Interviewer: The target is an HTH LytTR-type domain-containing protein from Cytophagales: MNQPAAPTSCIHIGGYAHVQPEEILFCRGDSNYTHVYFVKRRKMTVATTLGTLEDRLTAEGFVRVNRSELVNRNHIENYDGHRVTLSNGTMMPISRRRRKDVRQQLESAFGVFQTLPLQYA

The starting nanobody, numbered sequentially along its chain, is: QVQLQESGGGLVQAGGSLRLSCAASGIISGNTDMAWYRQTPGKQRERIAIINSRGSTEYVDSVKGRFTISRDDAKNTMYLQMNSLIPEDTAVYYCNLIDRLPGGFRLFWGRGTQVTVSS

Co-folded model of the target and the binder:
């Protein structure tokens, strides 16, 4: 590039690796590392914690579904209140304590209009 | 399996109009929301318009007054009429269908159609 342009929407994921958020399918924490799974390329393993990646990716539409998994909501194909299924068929449980928050985030993101009745027990 | 196919994209001069269509096929419940998203390179998709099963609509501020979403349930087709186009509207436009289920939903995405607005 010959002059400064608006920055691309790249996110630092670890080391010198910068990726566009749309490339990421989900992230999975593994002890001291995080595995970053992509839509069209090989996964990367980085020393960046899942919590740090969550902080960087929340504004990009990523949702923490359990202790070890952070998903790109733009790749969710099925949500049944207890699990999400991604575009590559991967299924992930939503931890009990996160279920209400995840529901609120997904309903806000995917245009659940004000409906009556809402899902109440 | 529900499949979505967008059409109507293309190149248009600023100030012009386009009408996008999204045809849905497969088994669809009677409780669906449908939406248009758009995406520029390097960014996540963003929703710009949504229409629920009762015909109620919402738009983001940047398209209000210029774009109109509608649906024809007899044809299982959703439309986006785009008027007064500006170069900032250049993007890939995606159709999205939200099939509501007890306690959750299924999401279906089209393959996208390019809209290019030249100045």
């Amino acid at each position: 590039m010959n002059q400064p342009a608006a920055p691309t929407s790249c996110i630092h994921i670890g080391g010198y690796a910068h990726v566009q958020p749309e490339e990421i399918l989900f992230c999975r924490g593994d002890s001291n590392y995080t595995h970053v799974y992509f839509v069209k390329r090989r996964k990367m393993t980085v020393a960046t914690t899942l919590g740090t990646l969550e902080d960087r990716l929340t504004a990009e539409g990523f949702v923490r579904v359990n202790r070890s998994e952070l998903v790109n909501r733009n790749h969710i194909e099925n949500y049944d209140g207890h699990r999400v299924t991604l575009s590559n068929g991967t299924m992930m449980p939503i931890s009990r304590r996160r279920r209400k928050d995840v529901r609120q985030q997904l309903e806000s993101a995917f245009g659940v209009f004000q409906t009556l009745p809402l899902q109440y027990a | 399996q529900v499949q979505l196919q967008e059409s109507g994209g293309g190149l248009v001069q600023a100030g012009g109009s386009l009408r996008l269509s999204c045809a849905a096929s497969g088994i669809i419940s009677g409780n669906t929301d449908m939406a248009w998203y758009r995406q520029t390179p390097g960014k996540q998709r963003e929703r710009i318009a949504i229409i629920n099963s009762r015909g109620s609509t919402e738009y983001v501020d940047s398209v209000k007054g210029r774009f109109t979403i509608s649906r024809d349930d007899a044809k299982n087709t959703m439309y986006l009429q785009m008027n007064s186009l500006i170069p900032e509207d250049t993007a890939v436009y995606y159709c999205n269908l939200i099939d509501r289920l007890p306690g959750g939903f299924r999401l279906f995405w089209g393959r996208g159609t390019q809209v290019t607005v030249s100045s």

Designer: Every structure and outcome here is a computed prediction, and none comes from an assay.

Interviewer: The first trial pairs p.Ile98Val with p.Gly103Leu in the binder's CDR3. Ile98 rests on target Phe110, and Gly103's backbone hydrogen-bonds to target Gly81 and Arg103. Would this variant be predicted to bind less well than the starting design?

Designer: No, about as well, so the start remains the running best. Valine still reaches Phe110, while leucine loses both bonds and only grazes the target, suggesting those bonds are dispensable.

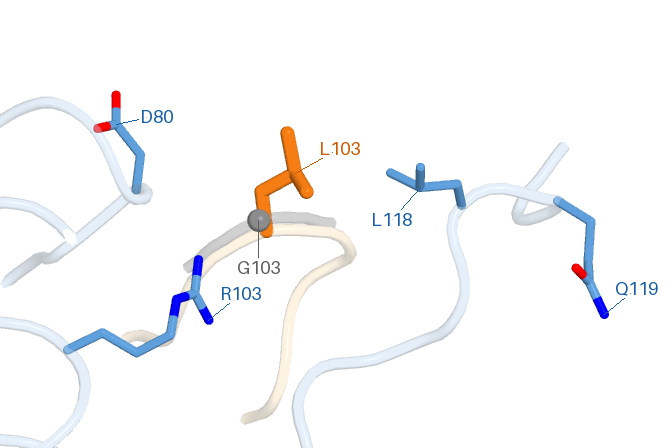
Mutation p.Gly103Leu near target Asp80 and Arg103, with the old side chain gray, the new one orange and target residues blue. The close-ups each come from a single predicted structure, whose polar contacts are dashed; the discussion ignores those that don't recur across predictions.

Interviewer: Would p.Arg100Leu with p.Phe105Ala, also in CDR3, be a step backward? Arg100 brushes target Gly111 and Val112. Phe105 pairs backbones with target Tyr79 and packs against Tyr79, Leu106 and Phe110.

Designer: Yes, predicted binding worsens greatly, and no reliable pose emerges. Alanine probably leaves that hydrophobic patch uncovered, though the arginine's loss may contribute.

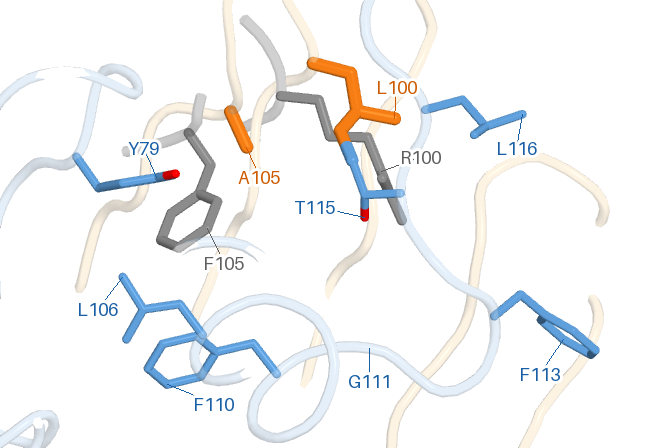
Mutations p.Phe105Ala and p.Arg100Leu by target Tyr79, Leu106 and Phe110.

Interviewer: How would binding shift with p.Arg54Ile in CDR2 and p.Pro102Tyr in CDR3? Arg54 skims target Leu116, and Pro102 has no lasting contact.

Designer: It is predicted to weaken. Neither replacement holds the target, and the pose moves, costing framework Gln44 its contacts with target Pro21 and Asn72. Proline may have shaped the loop, but the cause is unclear.

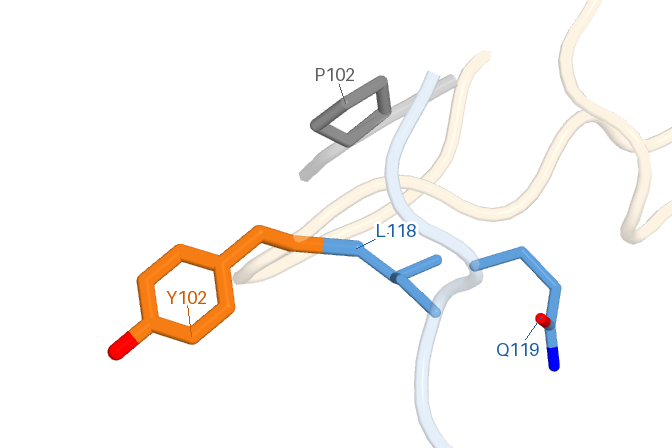
Mutation p.Pro102Tyr with target Leu118 and Gln119.

Interviewer: Is the interaction likely to be reinforced by p.Arg106Lys? This CDR3 arginine lightly touches target Glu77 and Asn78.

Designer: Yes, it is predicted to be, and this becomes the running best. Lysine packs against Asn78, although binder Ile98 slips off target Phe110. The slimmer side chain may fit this strand better while keeping a positive charge near Glu77.

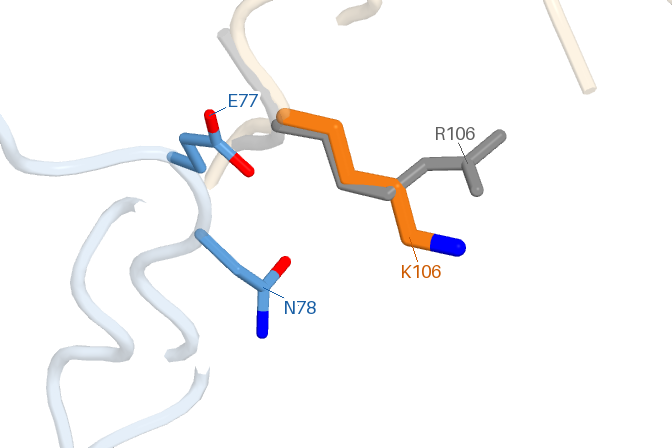
Mutation p.Arg106Lys beside target Glu77 and Asn78.

Interviewer: Are p.Phe105Asp and p.Leu107Trp predicted to strengthen or weaken binding? Phe105 covers the hydrophobic patch, and its CDR3 neighbor Leu107 pairs backbones with target Glu77 and leans on Glu77 and Phe110.

Designer: They are predicted to weaken it severely, with no dependable pose. Burying a charge among hydrophobic residues is costly, and tryptophan may crowd the site too.

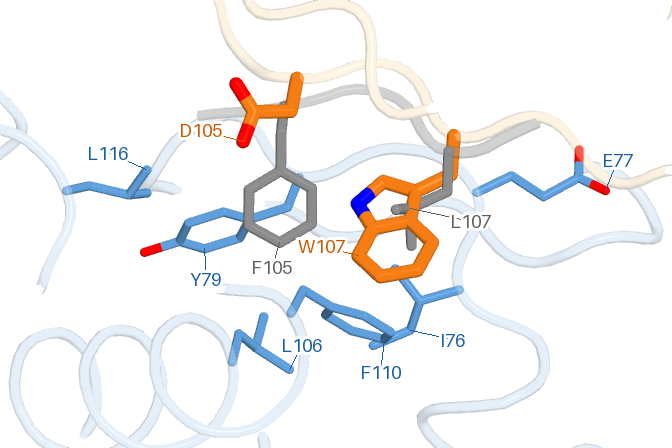
Mutations p.Leu107Trp and p.Phe105Asp, laid onto the earlier pose, by target Glu77, Tyr79 and Phe110.

Interviewer: Would a variant with p.Arg54Asn and p.Gly103Ser bind less well than the running best? Arg54 now has no stable contact, and Gly103 makes its backbone bonds.

Designer: No, about as well in the predictions, so neither is kept. Asn54 stays clear of the target. Serine preserves the bonds and adds one to target Asp80's backbone, perhaps only replacing a bond to water.

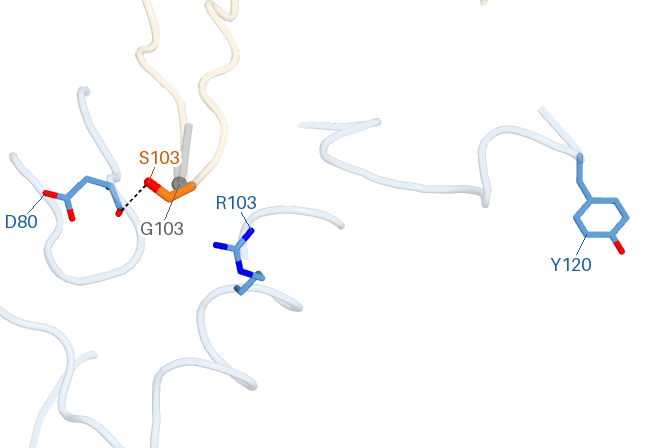
Mutation p.Gly103Ser near target Asp80 and Arg103.

Interviewer: Would p.Glu58Leu with p.Phe105Met be a step backward? Glu58, in CDR2, lies against target Phe113, and Phe105 against Tyr79, Leu106 and Phe110.

Designer: Yes, predicted binding worsens sharply. Leucine keeps Phe113, and methionine keeps the ring's partners and adds target Glu107, but binder Arg100 loses a bond to Phe110's backbone. A flexible chain may fill the patch less snugly than a flat ring.

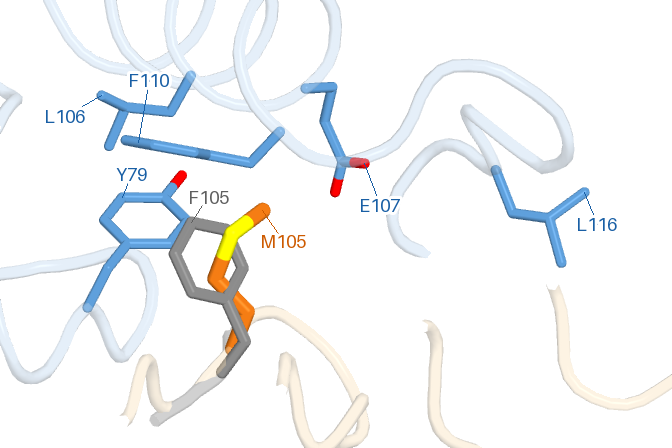
Mutation p.Phe105Met among target Tyr79, Leu106, Glu107 and Phe110.

Interviewer: How would binding shift with p.Arg100Ile and p.Phe105Ile? Arg100 hydrogen-bonds to target Phe110's backbone, and Phe105 sits on its usual patch.

Designer: It would be expected to weaken greatly. Ile100 loses contact, and Ile105 holds target Tyr79 but reaches neither Leu106 nor Phe110. Being hydrophobic is apparently not enough.

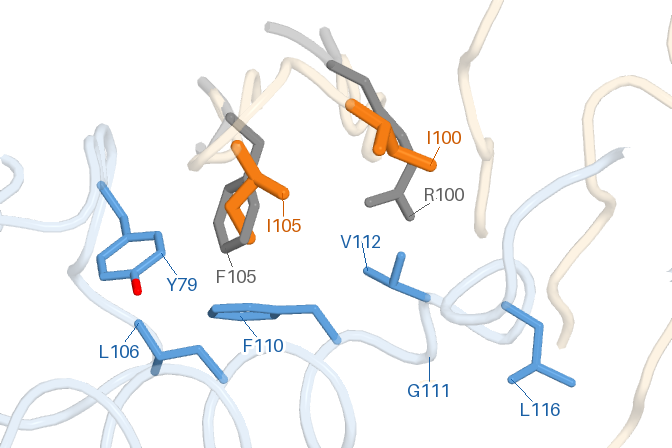
Mutations p.Phe105Ile and p.Arg100Ile by target Tyr79, Leu106 and Phe110.

Interviewer: Is the interaction likely to be reinforced by p.Leu101Gln and p.Phe105Thr? Leu101, in CDR3, makes no regular contact, while Phe105 spans target Tyr79, Leu106 and Phe110.

Designer: No, it is predicted to be badly undermined, and the pose becomes uncertain. Threonine is probably too small and polar to replace the ring.

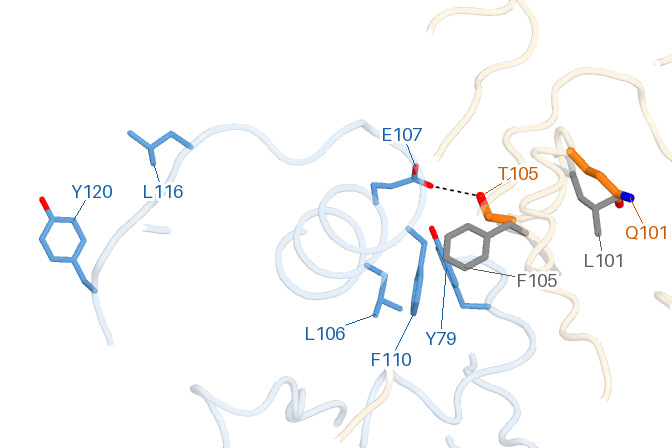
Mutations p.Phe105Thr and p.Leu101Gln by target Tyr79, Leu106 and Phe110.

Interviewer: Are p.Glu58Tyr and p.Leu101Ser predicted to strengthen or weaken binding? Glu58 rests on target Phe113, and Leu101 is free of the target.

Designer: Neither; predicted binding stays about the same, and the running best stands. Tyrosine only brushes target Phe113 and Thr115, and serine finds no partner. That tolerance at 101 points toward position 105 in the previous trial.

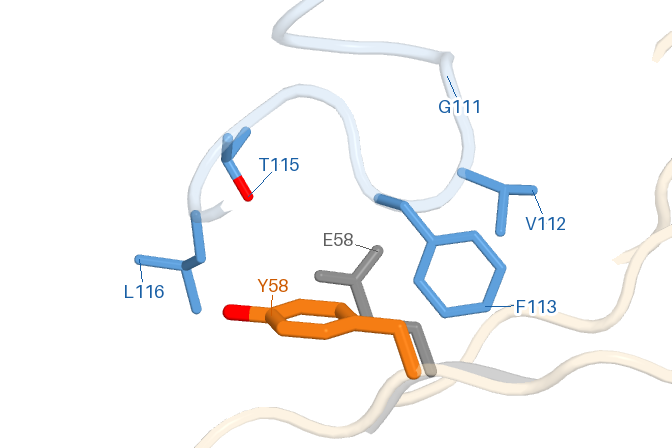
Mutation p.Glu58Tyr near target Phe113 and Thr115.

Interviewer: Would a variant with p.Ile50Tyr and p.Pro102Asn bind less well? Ile50, in CDR2, packs against target Val112, and Pro102 holds nothing.

Designer: No, it is modelled to bind about as well, and is not adopted. Tyrosine packs on target Gly111 and bonds to its backbone, but binder Arg100 and Lys106 lose their holds on Phe110 and Asn78, possibly canceling the gain. Asn102 stays unengaged, so proline itself seems unnecessary.

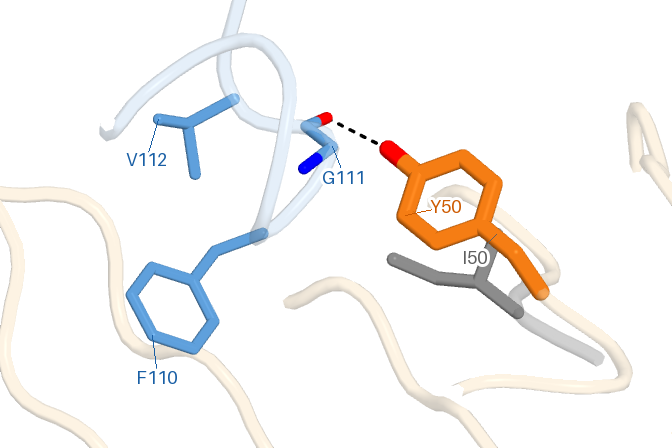
Mutation p.Ile50Tyr by target Gly111 and Val112.

Interviewer: Would p.Arg54Tyr with p.Phe105Met be a step backward? Arg54 is off the target, and Phe105 is on the hydrophobic patch.

Designer: Yes, predicted binding worsens. Tyr54 gains no contact, methionine packs as it did earlier, and binder Arg100 again loses its bond. Two setbacks with different partner mutations implicate methionine, though it is never tried alone.

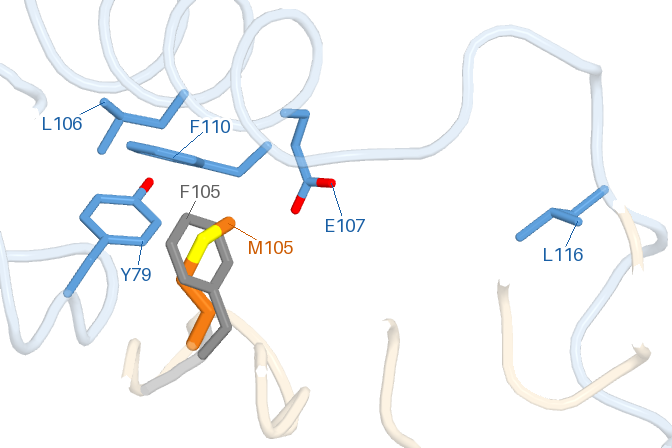
Mutation p.Phe105Met against target Tyr79, Leu106 and Phe110.

Interviewer: How would binding shift with p.Asp33Asn in CDR1 and p.Asn52Tyr in CDR2? Asp33 grazes target Val112, and Asn52 packs against it.

Designer: It is predicted to strengthen, and both join the running best. Asn33 bonds to the backbone of target Gly111 and Val112, plausibly because an amide can donate hydrogen bonds where a carboxylate cannot. Tyr52 lies on target Phe113 and Gln114, and binder Ser56 gains a bond to Gln114. Either mutation could be responsible.

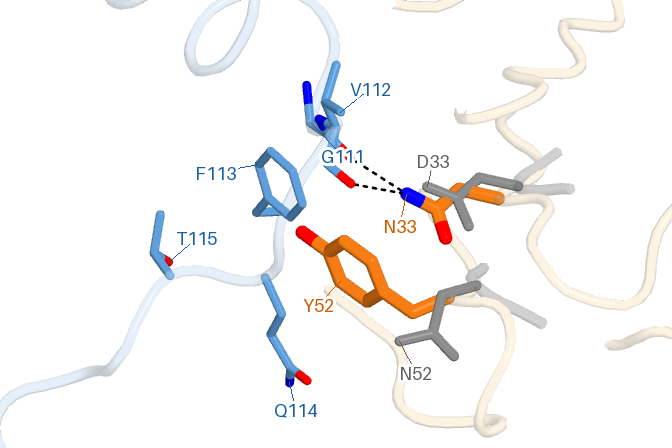
Mutations p.Asn52Tyr and p.Asp33Asn along target Gly111 to Thr115.

Interviewer: Is the interaction likely to be reinforced by p.Tyr52Thr and p.Ser56Tyr, which replace those CDR2 partners of target Phe113 and Gln114?

Designer: No, it is predicted to be undermined. Thr52 retains only Gln114, while Tyr56 trades the hydrogen bond for packing along target Gln114, Thr115 and Leu116. A ring there apparently cannot repay what both positions give up.

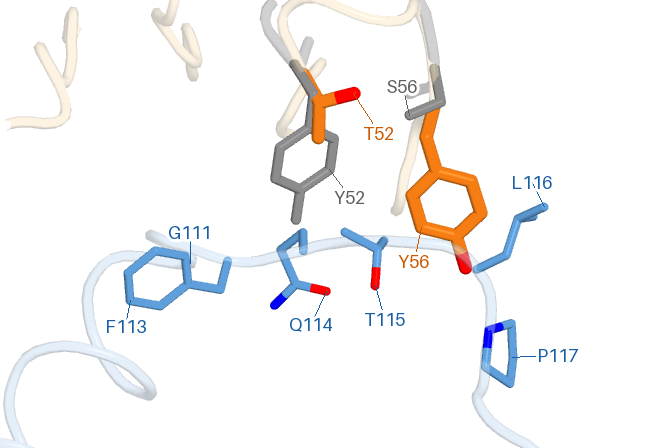
Mutations p.Ser56Tyr and p.Tyr52Thr along target Phe113 to Leu116.

Interviewer: Are p.Ile98Leu and p.Leu101Arg predicted to strengthen or weaken binding? Ile98 is back against target Phe110, and Leu101 still has no partner.

Designer: They are predicted to strengthen it, and both are carried forward. Leu98 reaches target Phe110 and Val112, perhaps because it branches farther from the backbone. Binder Tyr52 and Glu58 gain bonds to the backbone of target Phe113 and Thr115, though Lys106 leaves Asn78. Arg101 makes no sustained contact, but a contribution cannot be excluded.

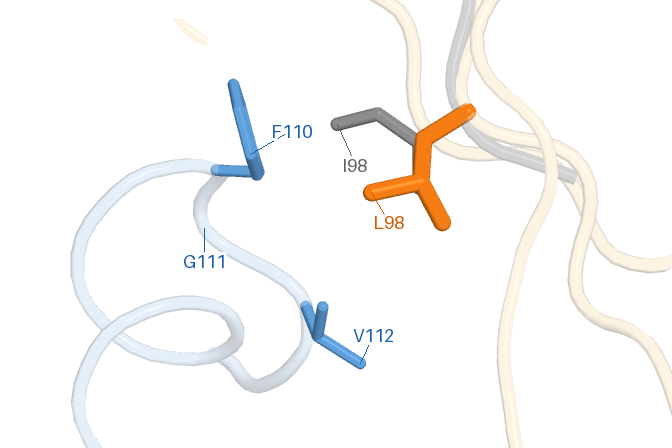
Mutation p.Ile98Leu by target Phe110 and Val112.

Interviewer: Would the p.Tyr52His variant bind less well? Tyr52 packs on target Phe113 and Gln114 and bonds to Phe113's backbone.

Designer: No, about as well by prediction, so tyrosine stays. Histidine keeps the packing and bonds to target Gly111's backbone instead, suggesting either polar ring serves.

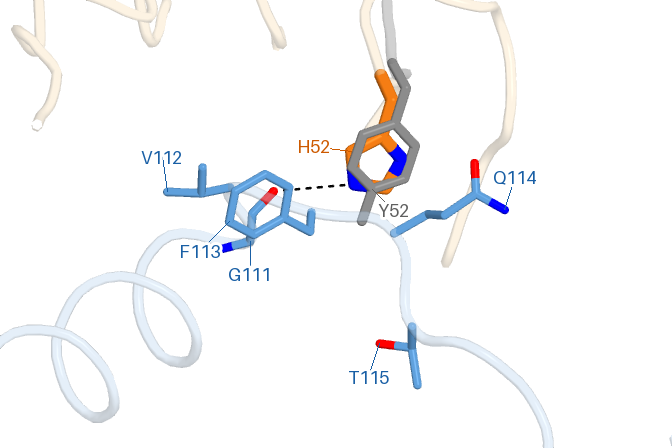
Mutation p.Tyr52His by target Gly111, Phe113 and Gln114.

Interviewer: Which design is best overall?

Designer: The one carrying p.Asp33Asn, p.Asn52Tyr, p.Ile98Leu, p.Leu101Arg and p.Arg106Lys. It has a confident modelled interface and is predicted to bind far better than the start: QVQLQESGGGLVQAGGSLRLSCAASGIISGNTNMAWYRQTPGKQRERIAIIYSRGSTEYVDSVKGRFTISRDDAKNTMYLQMNSLIPEDTAVYYCNLLDRRPGGFKLFWGRGTQVTVSS

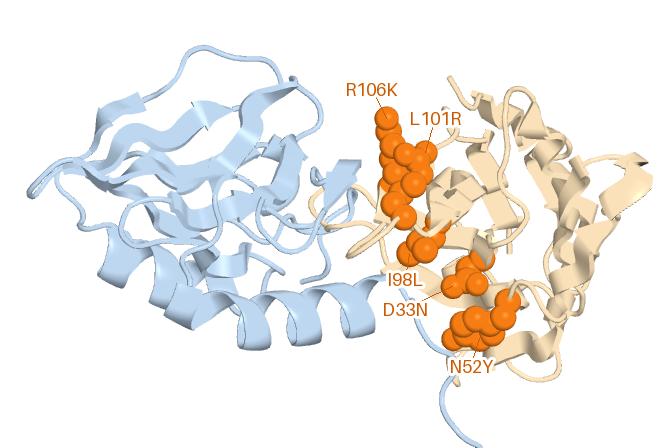
The final complex, with the target pale blue, the binder pale orange and the changed side chains as orange spheres.

Interviewer: What does this target want from a binder?

Designer: The predictions favor phenylalanine at binder position 105, covering target Tyr79, Leu106 and Phe110, with the backbones of 105 and Leu107 paired to target Tyr79 and Glu77. Lysine is preferred over arginine at 106. Along the target's Gly111 to Thr115 loop, they favor backbone hydrogen bonds with some packing: asparagine at 33, a polar ring at 52, serine at 56 and leucine at 98, though these were mostly assessed in pairs. Framework Gln44, never varied, holds target Glu60, Asn72 and Asn74.

Binder positions 54, 101 and 103 look more forgiving. The predictions argue against combining threonine at 52 with tyrosine at 56, and above all against replacing Phe105, since every variant with a small, polar, charged or aliphatic residue there fares worse.